The target is the DOG1 domain of the Arabidopsis thaliana transcription factor TGA4.

Target sequence: IVAFEMEYGHWVEEQNRQICELRTVLHGQVSDIELRSLVENAMKHYFQLFRMKSAAAKIDVFYVMSGMWKTSAERFFLWIGGFRPSELLKVLLPHFDPLTDQQLLDVCNLRQSCQQAEDALSQGMEKLQHTLAESVAAGKLGEGSYIPQMTCAMERLEALVSFVNQADHLRHETLQQMHRILTTRQAARGLLALGEYFQRLRALSSSWAAR

Starting minibinder: MLEEFRKELIKLAKEGNWEGLRSALMEFIANNADSENFEEVSELVEEIIELALEKMEREKRRRR

Computed backbone of the complex, before any changes:
Amino acid sequence: IVAFEMEYGHWVEEQNRQICELRTVLHGQVSDIELRSLVENAMKHYFQLFRMKSAAAKIDVFYVMSGMWKTSAERFFLWIGGFRPSELLKVLLPHFDPLTDQQLLDVCNLRQSCQQAEDALSQGMEKLQHTLAESVAAGKLGEGSYIPQMTCAMERLEALVSFVNQADHLRHETLQQMHRILTTRQAARGLLALGEYFQRLRALSSSWAAR
Amino acid sequence: MLEEFRKELIKLAKEGNWEGLRSALMEFIANNADSENFEEVSELVEEIIELALEKMEREKRRRR
């Protein structure tokens, strides 16, 4: 967990560097090949975060779900340990202009698909949390043996880890689908806007702490 | 000005419309954090987020 927090700090520093590169390149004239490389690197950087979270969730899923490594402002927007794809797509949409009719249709379909998957994950998580509450209550009332209660708790914890991983899978898929729908330049603008949004969100917490 | 926005955010929080509140704050942060009024923006966002988190936590306690 301490190792994860150090790795996350380094992840943020690298993201900041990539954001600066994207900003500079988009203001200049650069080949599509160079821009594609920057886009691919930025995407891989997010995929690395999902891998880090998967490893951390195996150790402590509540830590990952709660976002204790994140600032207070970031935690307010937290959905199952990270961003909610459909909300983020809404915020990013103006940065893709101009879109073809086909691209617009594909983005709208993607956002709707994300919303449906998000609703299913949220409902499943809610049911799991409800089941955990019932298991605790039954343990208090039934006064059953310690071993069956521990086994049930472990199964519920494994289910929580699965939901966290499924949420990150949705985030991963959303980023991949956006990359397929958009031109390299549109994707670069989107990744810049996304990175700047996270920078602003983190800066708000830093401003509060400095008070 | 920010006062009308503040009133709308407080209204959303009072109604328990957390999705609407979250959406409005996301758009505001995305569009306004670079302004010369960054301190005022930060104070407004912090005030509303802290209020919302306190209310959400109280609702969890009453539920179970």

Every structure and binding outcome here comes from prediction, and none from measurement.

## Mutant 1: I49W

I49W leaves predicted binding unchanged. The swap puts a bulky aromatic ring on binder helix 3, but neither version docks reliably enough to show what it touches. The starting design remains the parent sequence, on which each mutant is built.

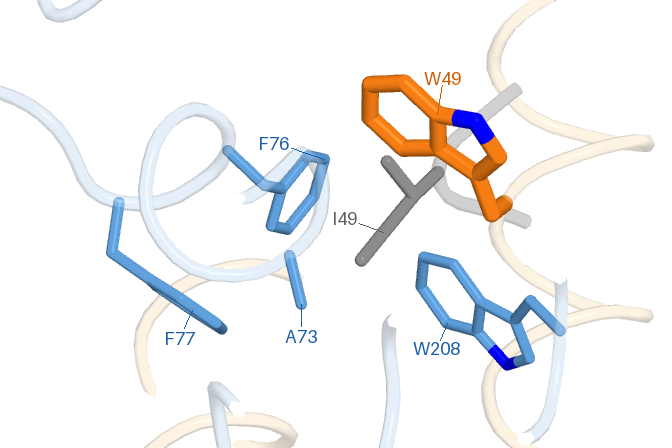
I49W, with the old side chain in gray, the new one in orange, and target Ala73, Phe76, Phe77 and Trp208 in blue. The close-ups each come from a single predicted structure, whose polar contacts are dashed; some don't hold up in repeat predictions, and the text doesn't count them.

## Mutant 2: V45A

V45A is predicted to be tolerated, without benefit. Alanine is smaller than valine and generally suits a helix better, but this helix 3 swap leaves the binder's placement uncertain and is not kept.

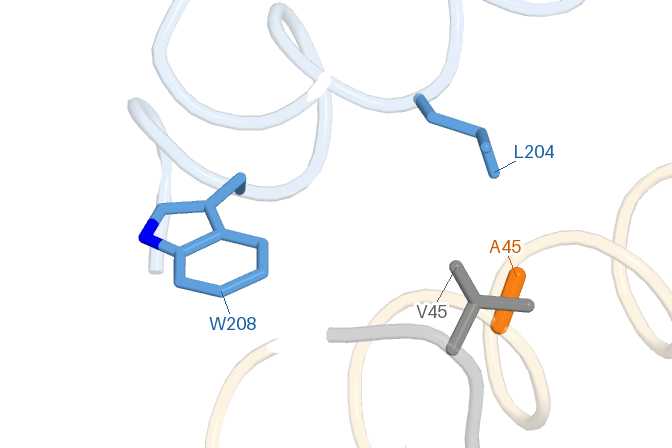
V45A beside target Leu204 and Trp208.

## Mutant 3: M26L+R64H

M26L+R64H matches the parent sequence in silico. The binder's helix 2 exchanges a flexible hydrophobic side chain for a branched one, and its last residue loses most of its positive charge. No dependable binding mode emerges, and both swaps are dropped.

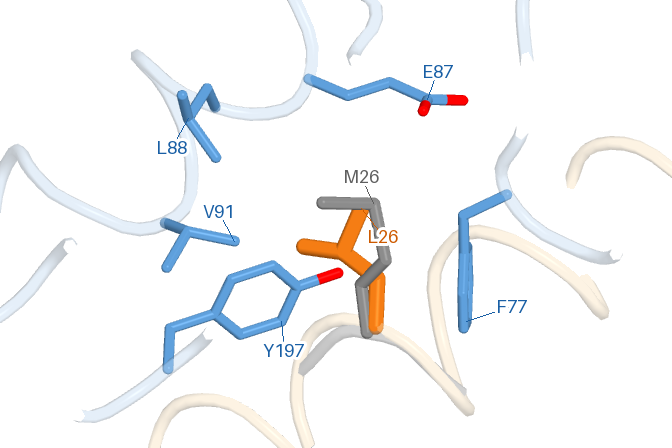
M26L with target Phe77, Glu87, Leu88, Val91 and Tyr197.

## Mutant 4: R22V+F38Y

With R22V+F38Y, predicted affinity decreases. The pair removes a positive charge from binder helix 2 and adds a hydroxyl to a ring on helix 3. There are no trustworthy contacts to explain the loss, and the parent sequence stays.

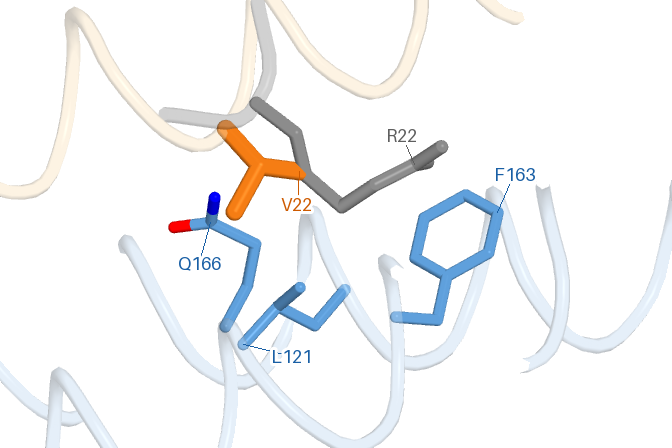
R22V near target Leu121, Phe163 and Gln166, with the old binder laid onto the new pose.

## Mutant 5: S42I

S42I makes little difference to predicted binding and is set aside. A small polar residue on binder helix 3 becomes hydrophobic, yet the binder still has no clear seat on the target.

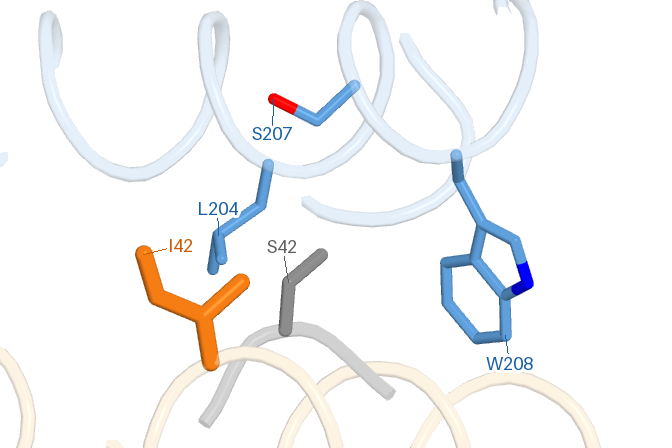
S42I beside target Leu204, Ser207 and Trp208.

## Mutant 6: E27I+I49V

E27I+I49V is predicted to be neutral. An acid on binder helix 2 turns hydrophobic, while position 49 loses one carbon. Docking remains unresolved, and neither swap is carried forward.

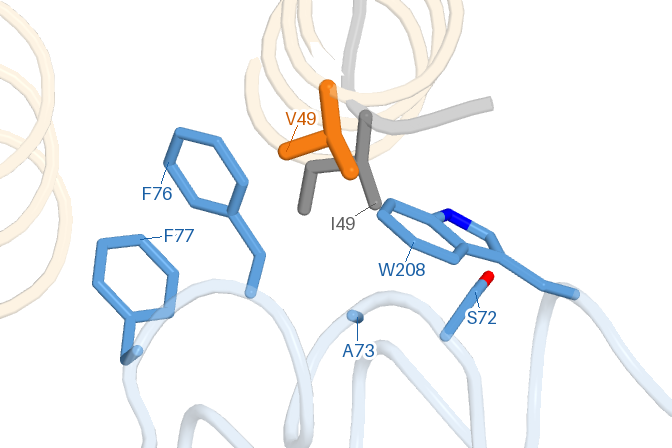
I49V with target Ala73, Phe76, Phe77 and Trp208.

## Mutant 7: R22M+A30Q

R22M+A30Q underperforms in silico and is discarded. Both swaps lie on binder helix 2, one removing a charge and the other adding a longer, polar side chain. The modelled complexes are too uncertain to say why this hurts.

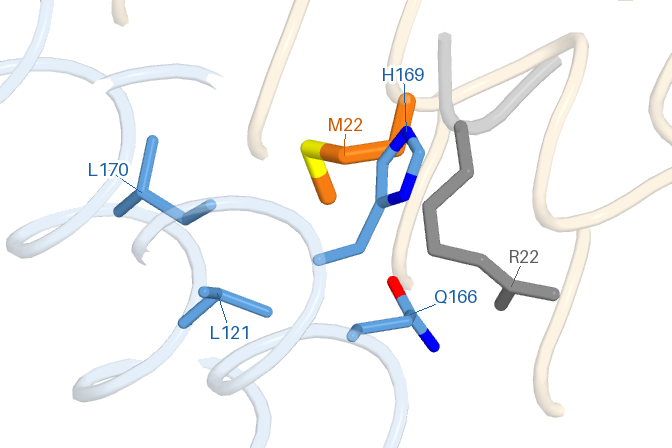
R22M near target Leu121, Gln166, His169 and Leu170, with the old binder laid onto the new pose.

## Mutant 8: I49G

Predicted binding is unchanged by I49G, so the parent sequence stands. Glycine removes the side chain and tends to loosen a helix. However, a binder that is not reliably docked may have little to lose, so this is weak evidence about the position's importance.

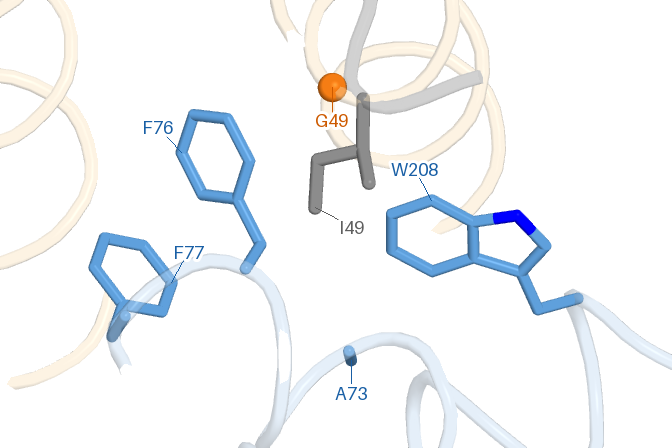
I49G with target Ala73, Phe76, Phe77 and Trp208.

## Mutant 9: R22V

R22V alone is predicted to be tolerated and is not retained. The binding mode is still undefined, but the comparison suggests that the loss in mutant 4 came from F38Y, by itself or in combination with R22V.

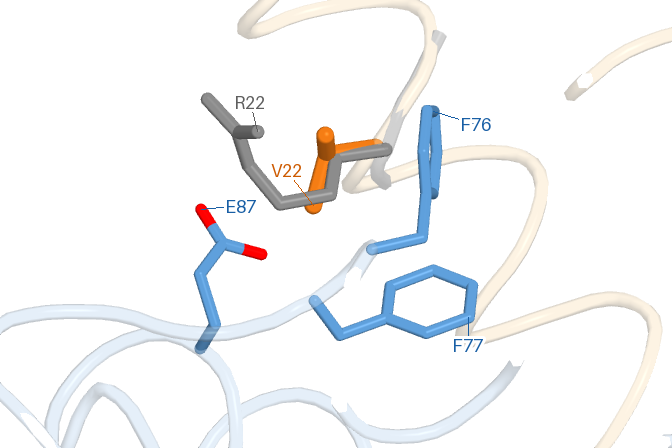
R22V beside target Phe76, Phe77 and Glu87.

## Mutant 10: M26E+S42E

M26E+S42E is predicted to be damaging and is dropped. It adds a negative charge to each of binder helices 2 and 3, in one case replacing a hydrophobic methionine. Losing nonpolar surface could be the cost, though no reliable contacts confirm this.

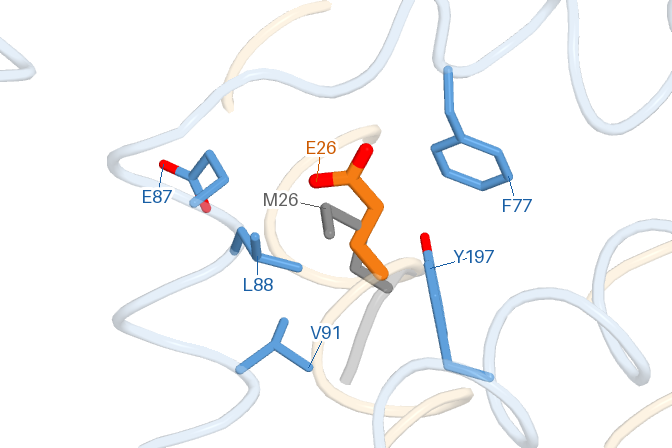
M26E with target Phe77, Glu87, Leu88, Val91 and Tyr197.

## Mutant 11: A33G

With A33G, predicted binding is slightly improved. The binder can now be placed on the target, with its Gly33, in the loop between helices 2 and 3, just grazing target Arg200. So faint a contact hardly explains the gain; glycine's backbone freedom may instead help the flanking helices settle. This mutant becomes the parent sequence.

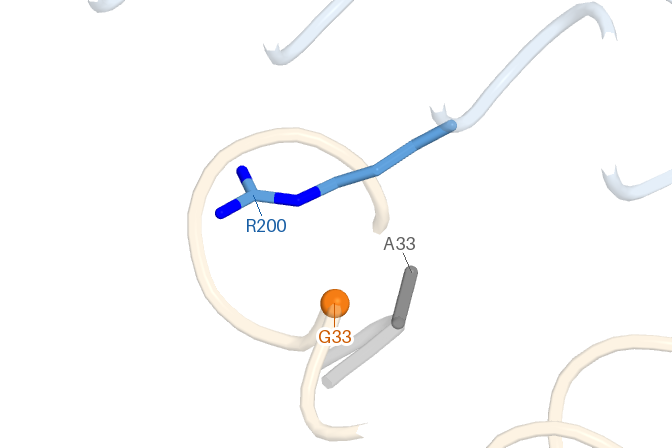
A33G beside target Arg200.

## Mutant 12: A30V+L53Y

A30V+L53Y slightly outperforms the parent sequence in silico. On binder helix 2, Val30 keeps the hydrogen bond that the Ala30 backbone makes to target Arg200, and its larger side chain nestles against target Val91, His95 and Tyr197. On helix 3, Leu53 rests only on target Phe76. Tyr53 preserves that contact, reaches target Trp208, and hydrogen-bonds to the target backbone at Ser72 and Phe76. A ring bearing a hydroxyl plausibly suits this mix of aromatic side chains and accessible backbone.

Elsewhere, binder Arg22 gains a hydrogen bond to the backbone of target Phe76, and binder Ile49 meets target Ala73. In exchange, binder Ile29 and Phe38 leave target Leu204, and binder Ser42 loses its bond to target Ser207, which may be why the gain is small. Neither swap can be credited alone, and both are carried forward.

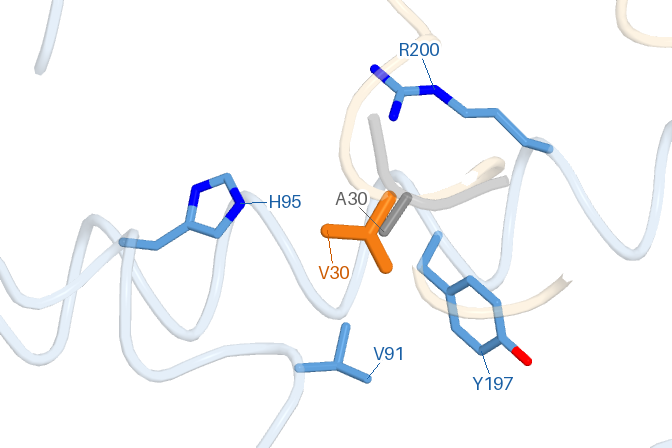
A30V with target Val91, His95, Tyr197 and Arg200.

## Mutant 13: F38W+E50D

Predicted affinity increases greatly with F38W+E50D. Both positions are on binder helix 3. Phe38 lies against target Arg200, whereas the broader Trp38 spans Arg200 and Leu204, covering a hydrophobic side chain this position left in mutant 12. Binder Glu50 has no lasting partner, but Asp50 hydrogen-bonds to target Ser206 and Ser207, including the latter's backbone. The shorter acid may hold its carboxylate at a better distance from these serines.

Binder Glu46 also gains a hydrogen bond to target Ser205. The contributions of the two swaps cannot be separated, and both join the parent sequence.

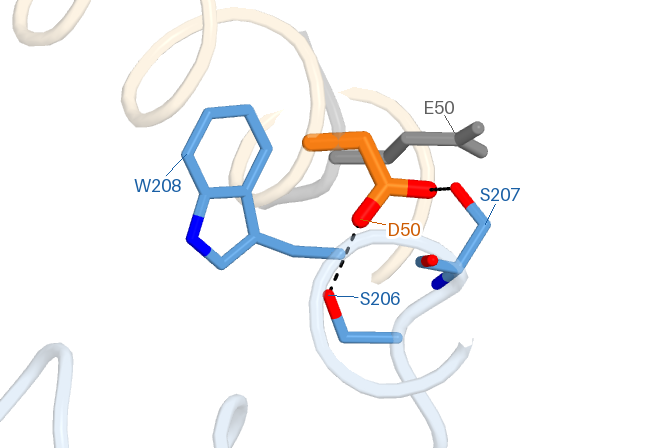
E50D beside target Ser206, Ser207 and Trp208.

## Mutant 14: A52L+Y53W

A52L+Y53W sharply reduces predicted binding. On binder helix 3, Leu52 touches target Phe76 just as Ala52 does. Trp53 still lies against target Phe76 and Trp208, bonds to Ser72 and now reaches Arg75, but it lacks tyrosine's hydrogen bond to the Phe76 backbone.

Binder helix 2 is affected too. Leu21 leaves target Phe76, and Arg22 exchanges its bond to that residue's backbone for a salt bridge with target Glu87, close to the like charge of target Arg84. Two enlarged side chains may overcrowd the site around Phe76, although either could be chiefly responsible. Neither is kept.

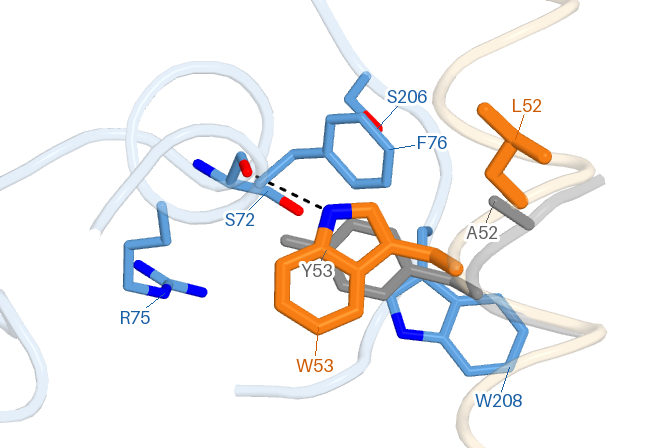
A52L+Y53W with target Ser72, Arg75, Phe76 and Trp208.

## Mutant 15: E39P

E39P is predicted to be tolerated, with no advantage. Neither glutamate nor proline steadily engages the target from this site early in binder helix 3, where proline is usually easier to accommodate than mid-helix.

Binder Gly33 and Glu46 gain hydrogen bonds to target Arg200 and Trp208, respectively, and binder Trp38 reaches target Ala203. Meanwhile, binder Met26 leaves target Glu87, and binder Asp34 loses both its salt bridge to target Arg200 and its unfavorable closeness to target Glu196. These shifts appear to cancel, and the parent sequence stays.

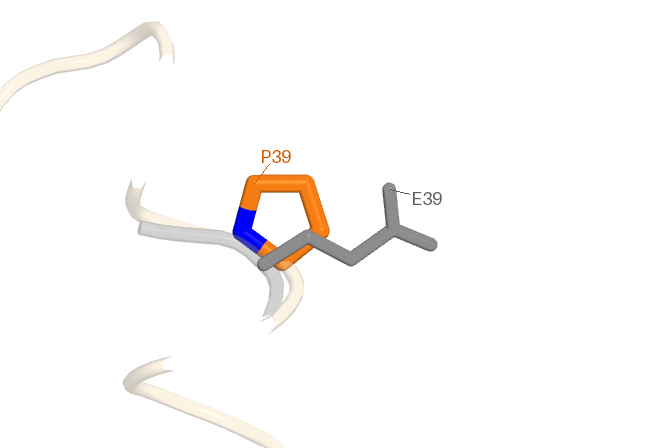
E39P, with no target residue close enough to be drawn.

## Mutant 16: I49L

I49L underperforms in silico. Both isomers sit against target Ala73, Phe76 and Phe77, so the local contacts do not explain the loss, though isoleucine's branching may fit the patch more snugly.

Binder Met26 and Asp34 lose the same contacts as in mutant 15, where that was tolerated. New hydrogen bonds from binder Asn31 to target His95 and binder Gly33 to target Arg200 do not rescue the mutant, nor does contact between binder Asp50 and target Arg211. Ile49 is retained.

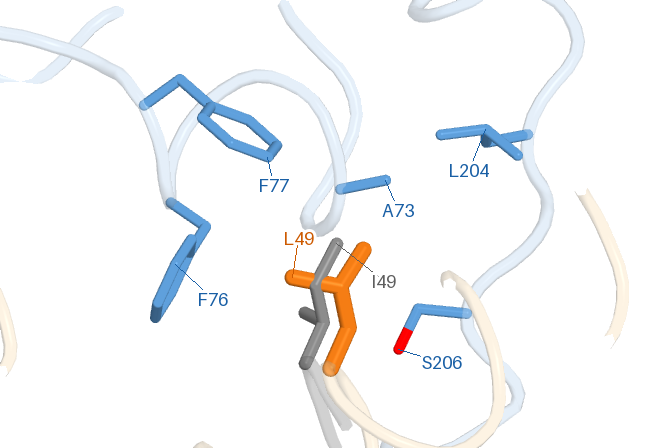
I49L with target Ala73, Phe76, Phe77, Leu204 and Ser206.

## Mutant 17: Y53D

Y53D is predicted to be damaging. Binder Asp53 only brushes target Phe76, giving up tyrosine's packing against target Ser72, Phe76 and Trp208 and its hydrogen bonds to the target backbone. Aspartate is probably too short and too polar for this aromatic patch. Binder Trp38 gains contact with target Ala203 and binder Glu46 bonds to target Ser207, while the losses at binder Met26 and Asp34 recur. Tyr53 stays.

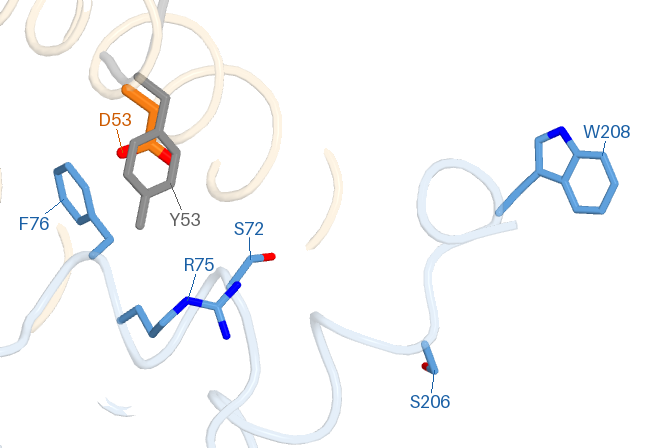
Y53D with target Ser72, Arg75, Phe76 and Trp208.

## What the predictions favor

The best design is mutant 13, carrying A30V+A33G+F38W+E50D+L53Y. Its predicted binding is far better than that of the starting design, and its interface is modelled with moderate confidence.

Final sequence: MLEEFRKELIKLAKEGNWEGLRSALMEFIVNNGDSENWEEVSELVEEIIDLAYEKMEREKRRRR

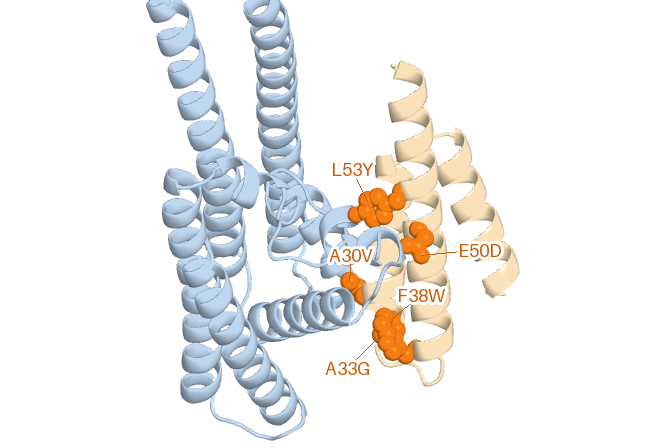
The final complex, with the target in pale blue, the binder in pale orange, and side chains that differ from the start as orange spheres.

The predictions favor a close fit around target Phe76 and Phe77, supplied by binder Leu21, Arg22, Leu25, Ile49, Ala52 and Tyr53. Position 49 does better with isoleucine than leucine, and position 53 appears best served by tyrosine, which combines aromatic packing with hydrogen bonds to the target backbone. Hydrophobic binder Met26, Ile29 and Val30 cover the neighboring target patch around Val91 and Tyr197, while binder Ser23 bonds to target Glu87 and Lys90.

Further along the binder, the models favor glycine at loop position 33 and tryptophan at 38, lying across target Arg200 and Leu204. Acids at binder positions 46 and 50 provide hydrogen-bond partners for target Ser205 to Ser207. Val30 with Tyr53, and Trp38 with Asp50, are best kept as pairs, since their predicted gains came together.

The changes to avoid are enlarging binder positions 52 and 53 together, a short acid at 53, and leucine at 49. M26E+S42E, R22M+A30Q and R22V+F38Y are also disfavored, though those predictions come from designs without a reliable binding mode.